A tryptophan at the very end of the chain marks one edge of the binding site on this target, a DUF503 domain-containing protein from Anaerolineaceae. From there the site crosses strands rich in isoleucine and valine to a helix bearing a histidine and several basic residues. The structures and binding outcomes described here are computed, not measured.

Target sequence: MHIGILTFQLKLGDSHSLKSKRSQIKPFVNHMHKKFNISISEIDLLEVWDRSVIGCVIVGNEKRFLDSSLKKIYNYMQSTFLDIEFFDEKFEIW

Starting binder: SLSKEQLERIAKLLKLMLKGLEKELKEFEAAASGSDDEDDYYAFKKQLKAEEKVLKKAIKEIEKELKAMS

Structure prediction before any mutation:
């Protein structure tokens, strides 16, 4: 079993409270759970009002397919959630 | 091949993700109120439980590898 790991930061415009951040991140995370067969969750910057660090994990039998799948997933979120800024992405395969 | 430090980093990240997923499950179960979304609720809950199982399996496997390196 091989594991593909994507970590990235996101930034939200006009988020001025943790409640506002959570109301914007929850639909994003829920959408990604439903759209792809992936684990995805907030892993850092939990108390920051307008930024977050997100982890995303997929599993598979071949490392090269994991890398291409993660890149497709990252491209999908960038093209789907135009009001979210995504940056500082890191792709790791185990 | 990955170094011990790289595997330790990945294990820590997987554990953070598992904690986040367990929190999402608790919040999702606590917020369940829409009767017209009942089938969608259980399908999504089942998916999150499957993701939890994958993370737990991955953590077990990487910890076995780390133990073998010590």
């Amino acid at each position: 079993m091989h594991i593909g790991i994507l970590t990235f930061q996101l930034k939200l415009g006009d988020s001025h409270s943790l409640k506002s951040k959570r109301s914007q991140i929850k639909p994003f995370v829920n959408h990604m759970h439903k759209k792809f067969n992936i684990s995805i969750s907030e892993i850092d910057l939990l108390e920051v009002w307008d930024r977050s660090v997100i982890g995303c994990v997929i599993v598979g039998n071949e490392k090269r397919f994991l890398d291409s799948s993660l890149k497709k997933i990252y491209n999908y979120m960038q093209s789907t959630f135009l009001d979210i800024e995504f940056f500082d992405e890191k792709f790791e395969i185990w | 091949s990955l170094s011990k430090e790289q595997l330790e980093r990945i294990a820590k990240l997987l554990k953070l993700m598992l904690k986040g997923l367990e929190k999402e499950l608790k919040e999702f179960e606590a917020a369940a109120s829409g009767s017209d979304d009942e089938d969608d609720y259980y399908a999504f809950k089942k998916q999150l439980k499957a993701e939890e199982k994958v993370l737990k399996k991955a953590i077990k496997e990487i910890e076995k590898e780390l133990k073998a390196m010590s």

The 70-residue binder meets the target with two helices. All swaps are in the binder, and each design is compared with the reference, the best design up to that point, beginning with the starting binder.

## Design 1

R9D/I10M/L55Y changes an arginine salt-bridged to the target's E92, an isoleucine against its I5, and a leucine against its S39 and V57. Predicted affinity is far lower. No reliable pose emerges, so the cause is uncertain, but aspartate could repel target E92 and tyrosine may crowd the strands.

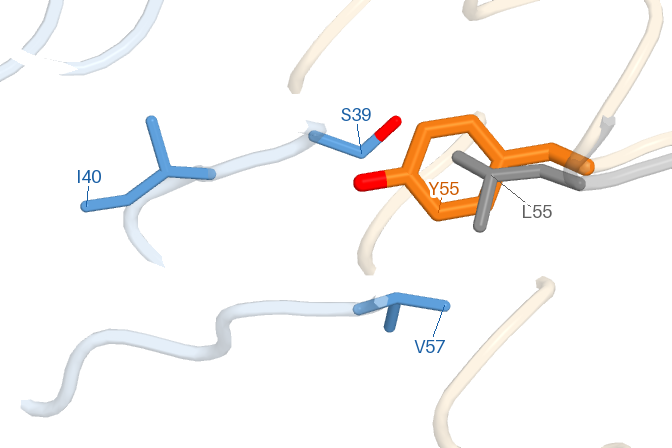
L55Y beside target S39, I40 and V57, with the old side chain gray, the new one orange and target residues blue. The close-ups each come from a single predicted structure, whose polar contacts are dashed; the description keeps to bonds found in a majority of the models.

## Design 2

V54S/I62F/E65L alters the second helix, where V54 touches the target's V59, I62 rests on its W94, and E65 hydrogen-bonds to that tryptophan. This design is expected to be a much weaker binder. It cannot be placed with confidence, leaving no contacts to explain why.

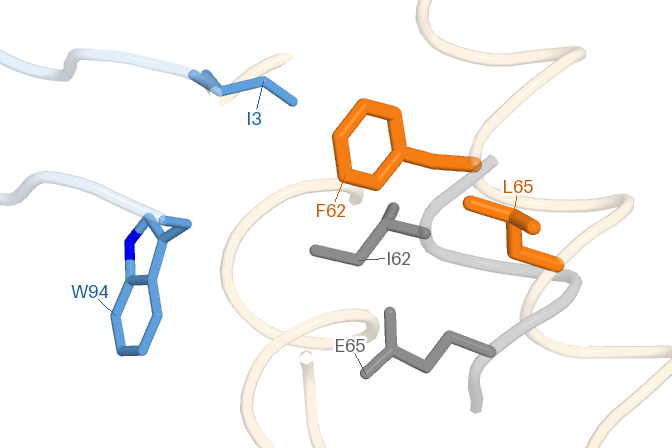
I62F/E65L near target I3 and W94.

## Design 3

L2Y/Q6E/L48I replaces a leucine on the target's W94, a glutamine with no steady partner, and a leucine on the target's H33. The design outperforms in silico and becomes the reference.

Y2 lies against target W94 and I93 and hydrogen-bonds to the latter's backbone, while I48 keeps the histidine contact. The tyrosine's wider reach may outweigh E6's like charge near target E92 and the loss of binder E65's hydrogen bond.

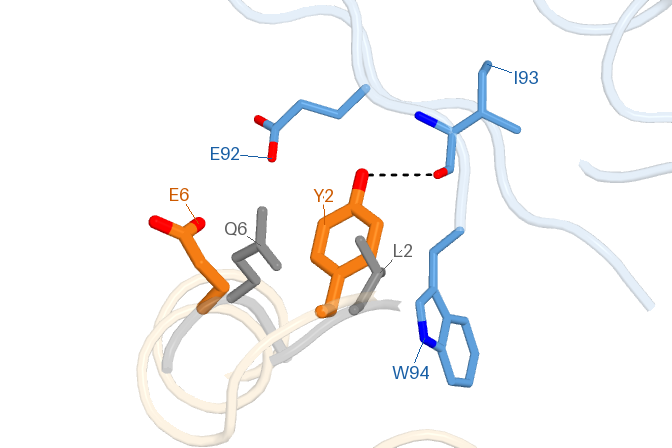
L2Y/Q6E with target E92, I93 and W94.

## Design 4

In G20Q/E27D/E51Q, the glycine only grazes the target, E27 pairs with the target's R22 and touches its K26, and E51 hydrogen-bonds to its H33, S39 and I40. Predicted affinity is lower.

Q20 reaches target L46, but the shorter D27 has no steady partner, and Q51 loses the hydrogen bond to target H33, as does binder E24. Fewer polar links to the target's helix may be responsible.

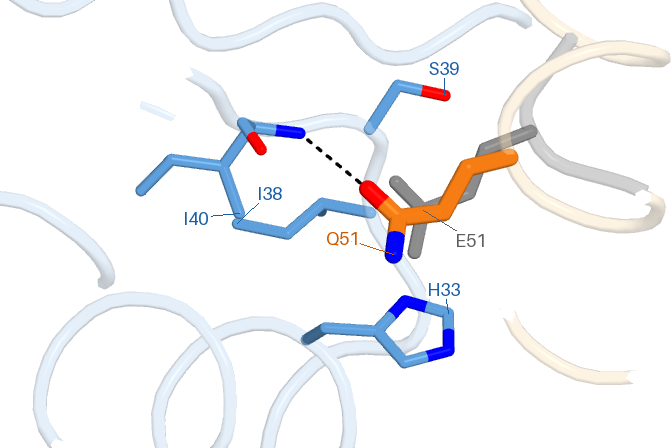
E51Q among target H33, I38, S39 and I40.

## Design 5

I10L/A58L changes residues lying on the target's I5 and I3, respectively. The result is expected to be a stronger binder and takes over as the reference.

L10 now touches target W94 as well as I5, and L58 spans target I3 and V59. Fuller coverage of this hydrophobic surface plausibly helps, even though Y2 lets go of target I93.

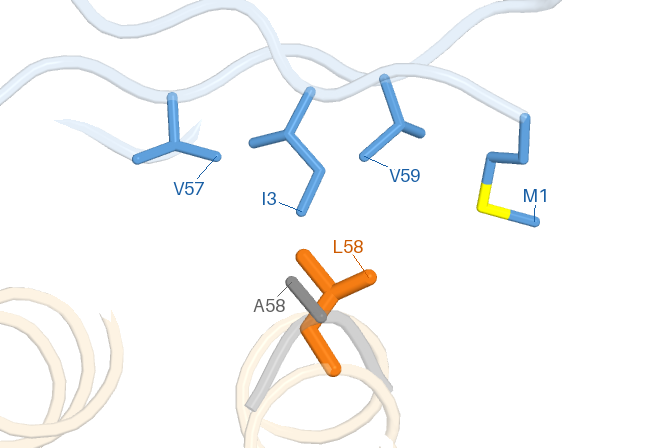
A58L with target M1, I3, V57 and V59.

## Design 6

Y2N/R9L/M17K replaces the tyrosine on the target's W94, the arginine paired with its E92, and a methionine nestled among its S39, I40, I43, G55, C56 and V57. The design underperforms badly in silico, with no dependable pose. Burying lysine in that largely nonpolar hollow would be costly, though the other swaps may contribute.

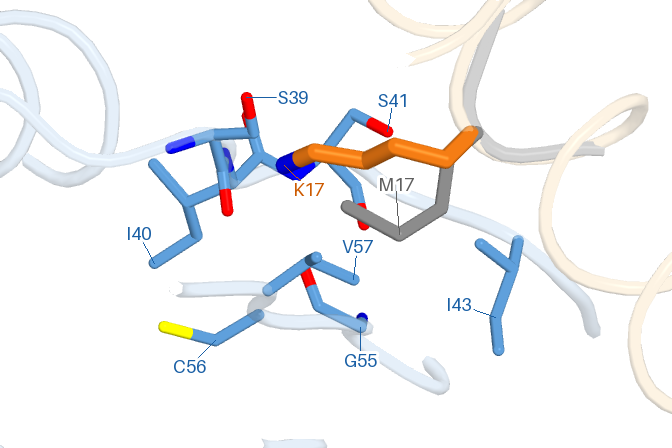
M17K laid onto the reference's pose, with target S39, I40, S41, I43, G55, C56 and V57.

## Design 7

L16K/L21V/D40E changes leucines on the target's I43 and S41, plus an aspartate with no lasting contact. A weaker binder is expected.

K16 stays on target I43 and adds a salt bridge to target D44, while E40 remains unengaged. V21 scarcely reaches target S41, and binder E24 loses its hold on target H33 and S41. The shorter valine is the likeliest culprit.

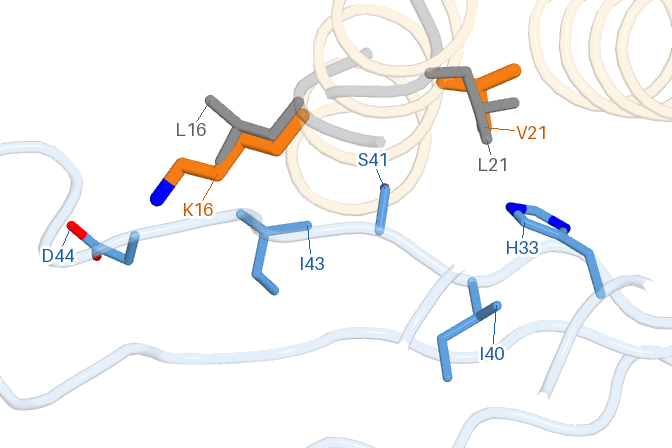
L16K/L21V near target H33, I40, S41, I43 and D44.

## Design 8

R9H/L14Y/F44Y involves the partner of the target's E92, a leucine just brushing its V57, and a phenylalanine on its N30 and H33. Predicted affinity is much lower.

Y14 gains packing on target I5 and V57, and Y44 hydrogen-bonds to target N30. However, H9 forms no salt bridge, and binder L10 and L13 leave target I5, suggesting that Y14 displaces its neighbors. Every replacement of R9 so far accompanies a large drop, though never as a lone swap.

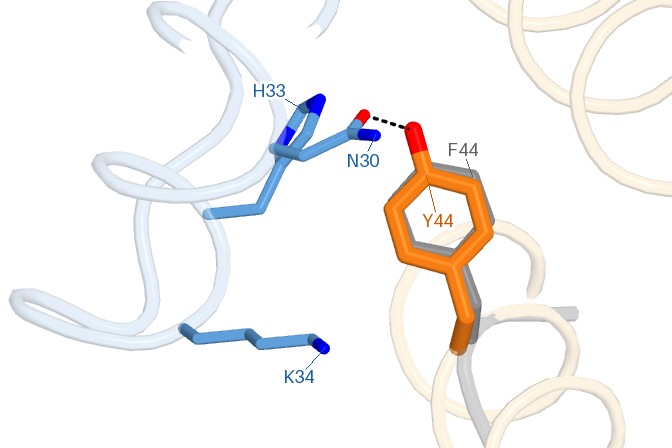
F44Y beside target N30, H33 and K34.

## Design 9

L13F/A31D/F44L changes a leucine on the target's I5, an alanine with no steady contact, and the phenylalanine on the target's N30 and H33. Predicted affinity is higher, and all three swaps enter the reference.

F13 spreads across target I5, T7, I43, G55 and V57, probably using space left open by the glycine's lack of a side chain. D31 forms a salt bridge with target K26, and L44 adds target K34 to the old contacts. Any of these could contribute.

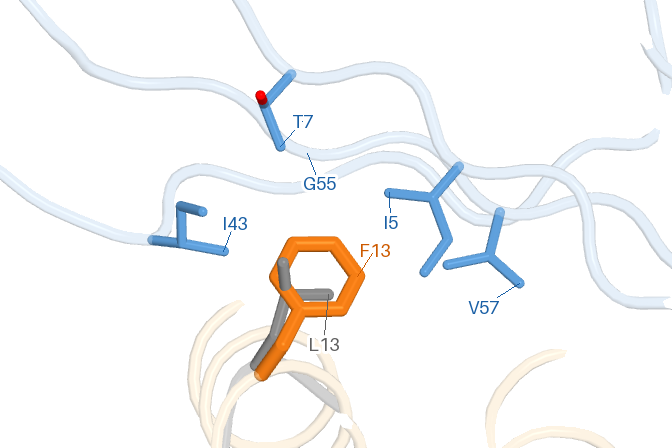
L13F over target I5, T7, I43, G55 and V57.

## Design 10

M17L/L21V replaces the methionine in the hollow around the target's G55 and the leucine on its S41. The pair underperforms in silico.

L17 retains most of the methionine's contacts, though not target C56. V21 again makes only glancing contact, and binder E24 again leaves target S41. The echo of design 7 points toward the valine.

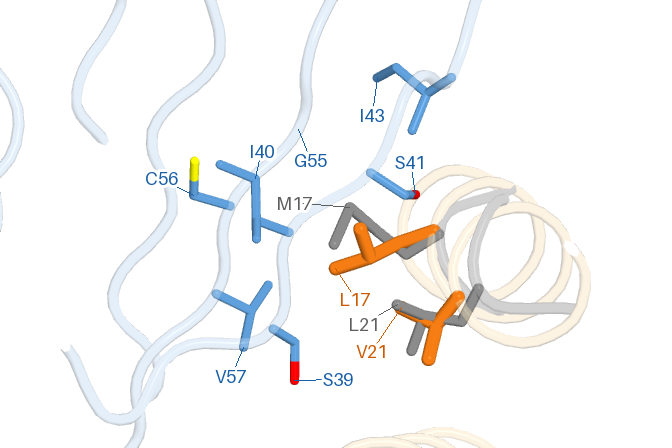
M17L/L21V with target S39, I40, S41, I43, G55, C56 and V57.

## Design 11

M17L/E24D/E51S combines the same methionine swap with changes to two glutamates that hydrogen-bond to the target's H33. Predicted affinity is about the same, and the reference stands.

L17 still sits among target S39, I43 and V57. D24 turns to target R22 and S41, and S51 hydrogen-bonds to the backbone of target I38. These links may compensate for those lost to the histidine. Leucine appears tolerable at 17, strengthening the case against V21.

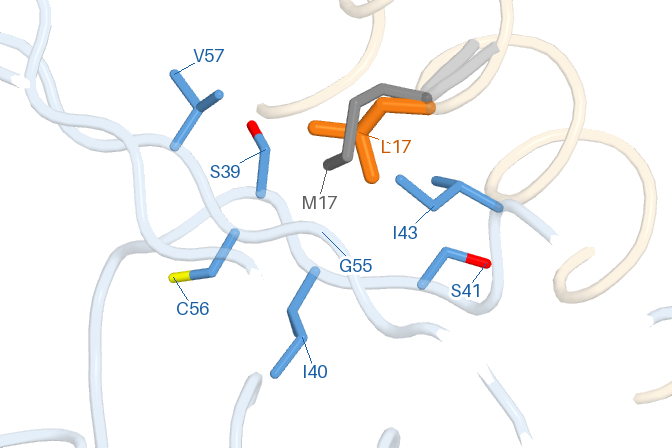
M17L amid target S39, I40, S41, I43, G55, C56 and V57.

## Design 12

D40E/Q47K/E51S changes an aspartate grazing the target's K34 and two residues hydrogen-bonded to its H33. The design performs on a par with the reference in silico and is not adopted.

E40 forms a salt bridge with target K34, K47 hydrogen-bonds to target N37, and S51 bonds to target I38 and S39. This looks like an even trade of polar contacts.

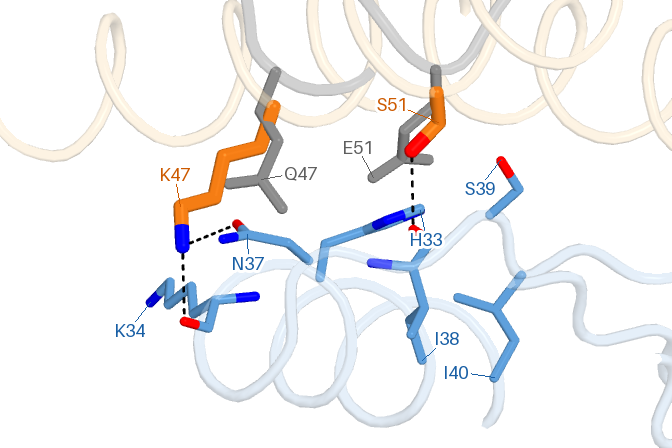
Q47K/E51S near target H33, K34, N37, I38, S39 and I40.

## Design 13

L14W/L21F/D40Y puts aromatics in place of a leucine skimming the target's V57, a leucine on its S41, and the aspartate near its K34. A far weaker binder is expected.

W14 reaches target I3, F21 covers target S39, I40 and S41, and Y40 makes little contact. Meanwhile, binder M17 loses target C56, V57 and its backbone hydrogen bond with S41. The rings at 14 and 21 may pry it from the hollow.

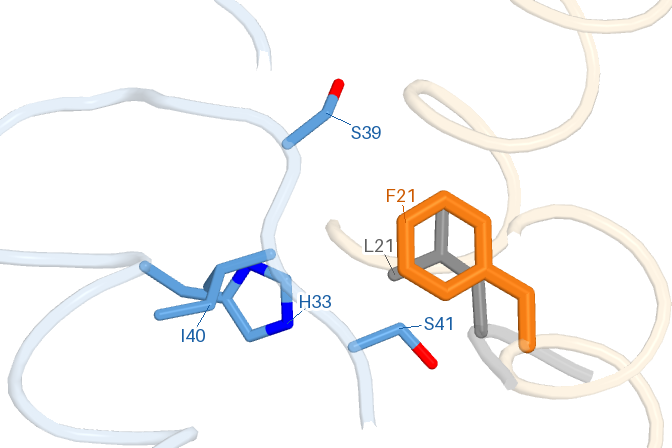
L21F with target H33, S39, I40 and S41.

## Design 14

L16K/V54T/L66I changes residues on the target's I43 and V59, and a leucine without a regular partner. Predicted affinity is essentially unchanged, so the reference stays.

K16 still touches target I43, presumably through its hydrocarbon stem, while T54 and I66 make no steady contact. Packing on target V59 seems dispensable here, and L16K looks an unlikely cause of design 7's decline.

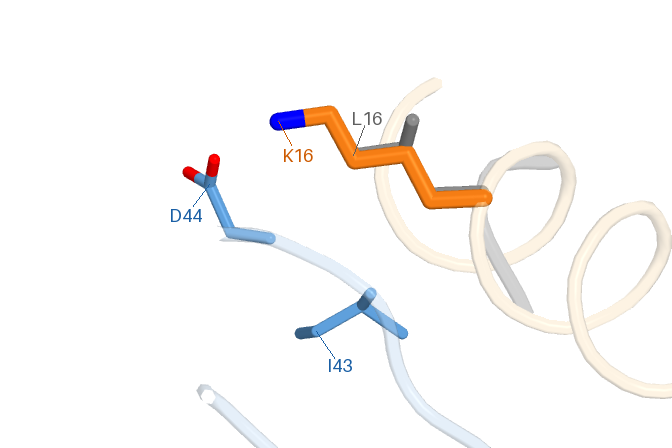
L16K beside target I43 and D44.

## Design 15

E27L/L44I/E51R replaces the glutamate paired with the target's R22, the leucine on its N30, H33 and K34, and a glutamate bonded to its H33. Predicted affinity is lower.

L27 cannot form the salt bridge, and I44 loses the histidine. R51 hydrogen-bonds to target N37 and the backbone of target H33, F36 and I38. Those bonds apparently do not offset the losses, and removing acids beside a basic helix may itself hurt.

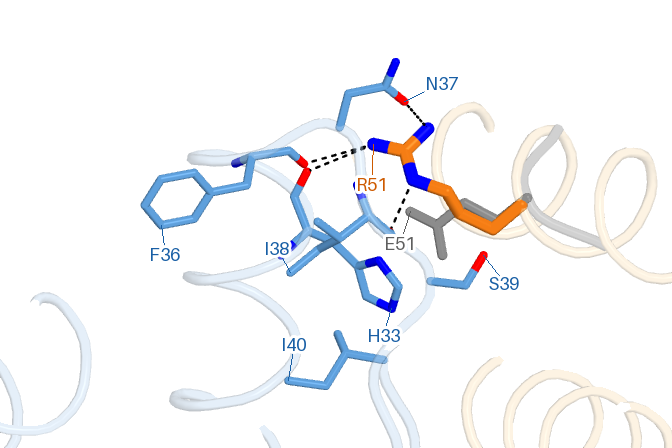
E51R with target H33, F36, N37, I38, S39 and I40.

## Design 16

Y2D/K23Y/E51R changes the tyrosine on the target's W94, a lysine near its R22 and salt-bridged to its E42, and the same glutamate on its H33. This design underperforms in silico.

D2 hardly meets the tryptophan, and Y23 trades the salt bridge for a hydrogen bond to target R22. R51 again finds polar partners, but binder M17 loses target I43, C56 and its bond with S41. Poorer packing at both the edge and the center may explain the decline.

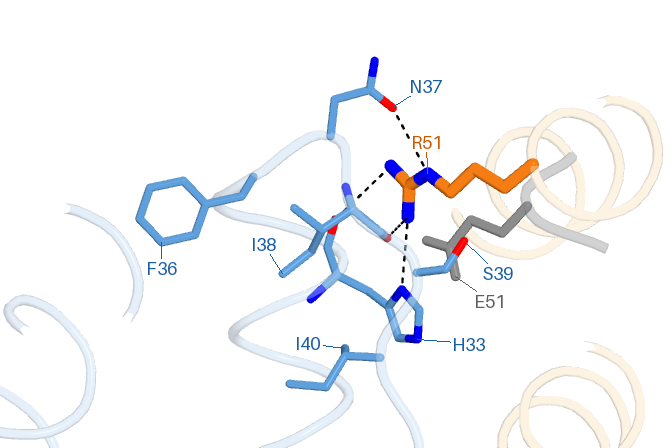
E51R near target H33, F36, N37, I38, S39 and I40.

## What the predictions favor

The best design overall is design 9, which carries L2Y/Q6E/I10L/L13F/A31D/F44L/L48I/A58L. Its modelled interface is confident, and its predicted affinity is far higher than the starting binder's.

Final binder: SYSKEELERLAKFLKLMLKGLEKELKEFEADASGSDDEDDYYALKKQIKAEEKVLKKLIKEIEKELKAMS

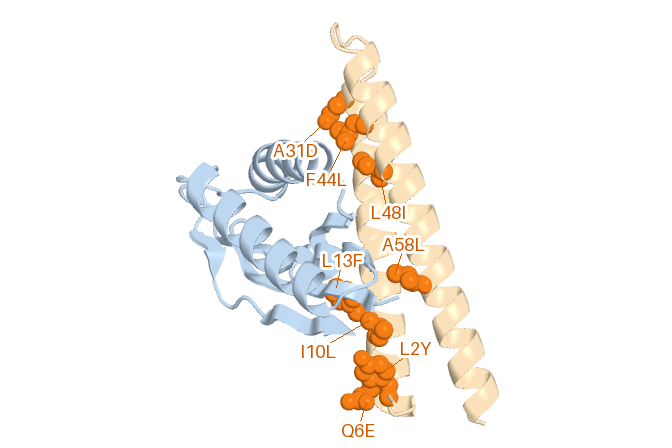
The final complex, with the target pale blue, the binder pale orange and side chains that differ from the start as orange spheres.

Because swaps come in groups, individual preferences are inferences. The predictions favor a hydrophobic center on the target's strands: phenylalanine at binder position 13, methionine or possibly leucine at 17, and leucine at 21 and 58. Tyrosine at 2 and leucine at 10 cover target W94, while arginine at 9 pairs with target E92.

Along the target's helix, they favor binder E27 and D31 facing target R22 and K26, with binder L44 and I48 against target H33. Position 51 accepts glutamate or serine, and position 16 tolerates lysine.

The predictions argue against replacing binder R9 or E27, putting lysine at 17, aromatics at 14, small polar residues at 2, valine or phenylalanine at 21, or arginine at 51. Extra contacts appear to be of little use when they unseat the binder's central packing.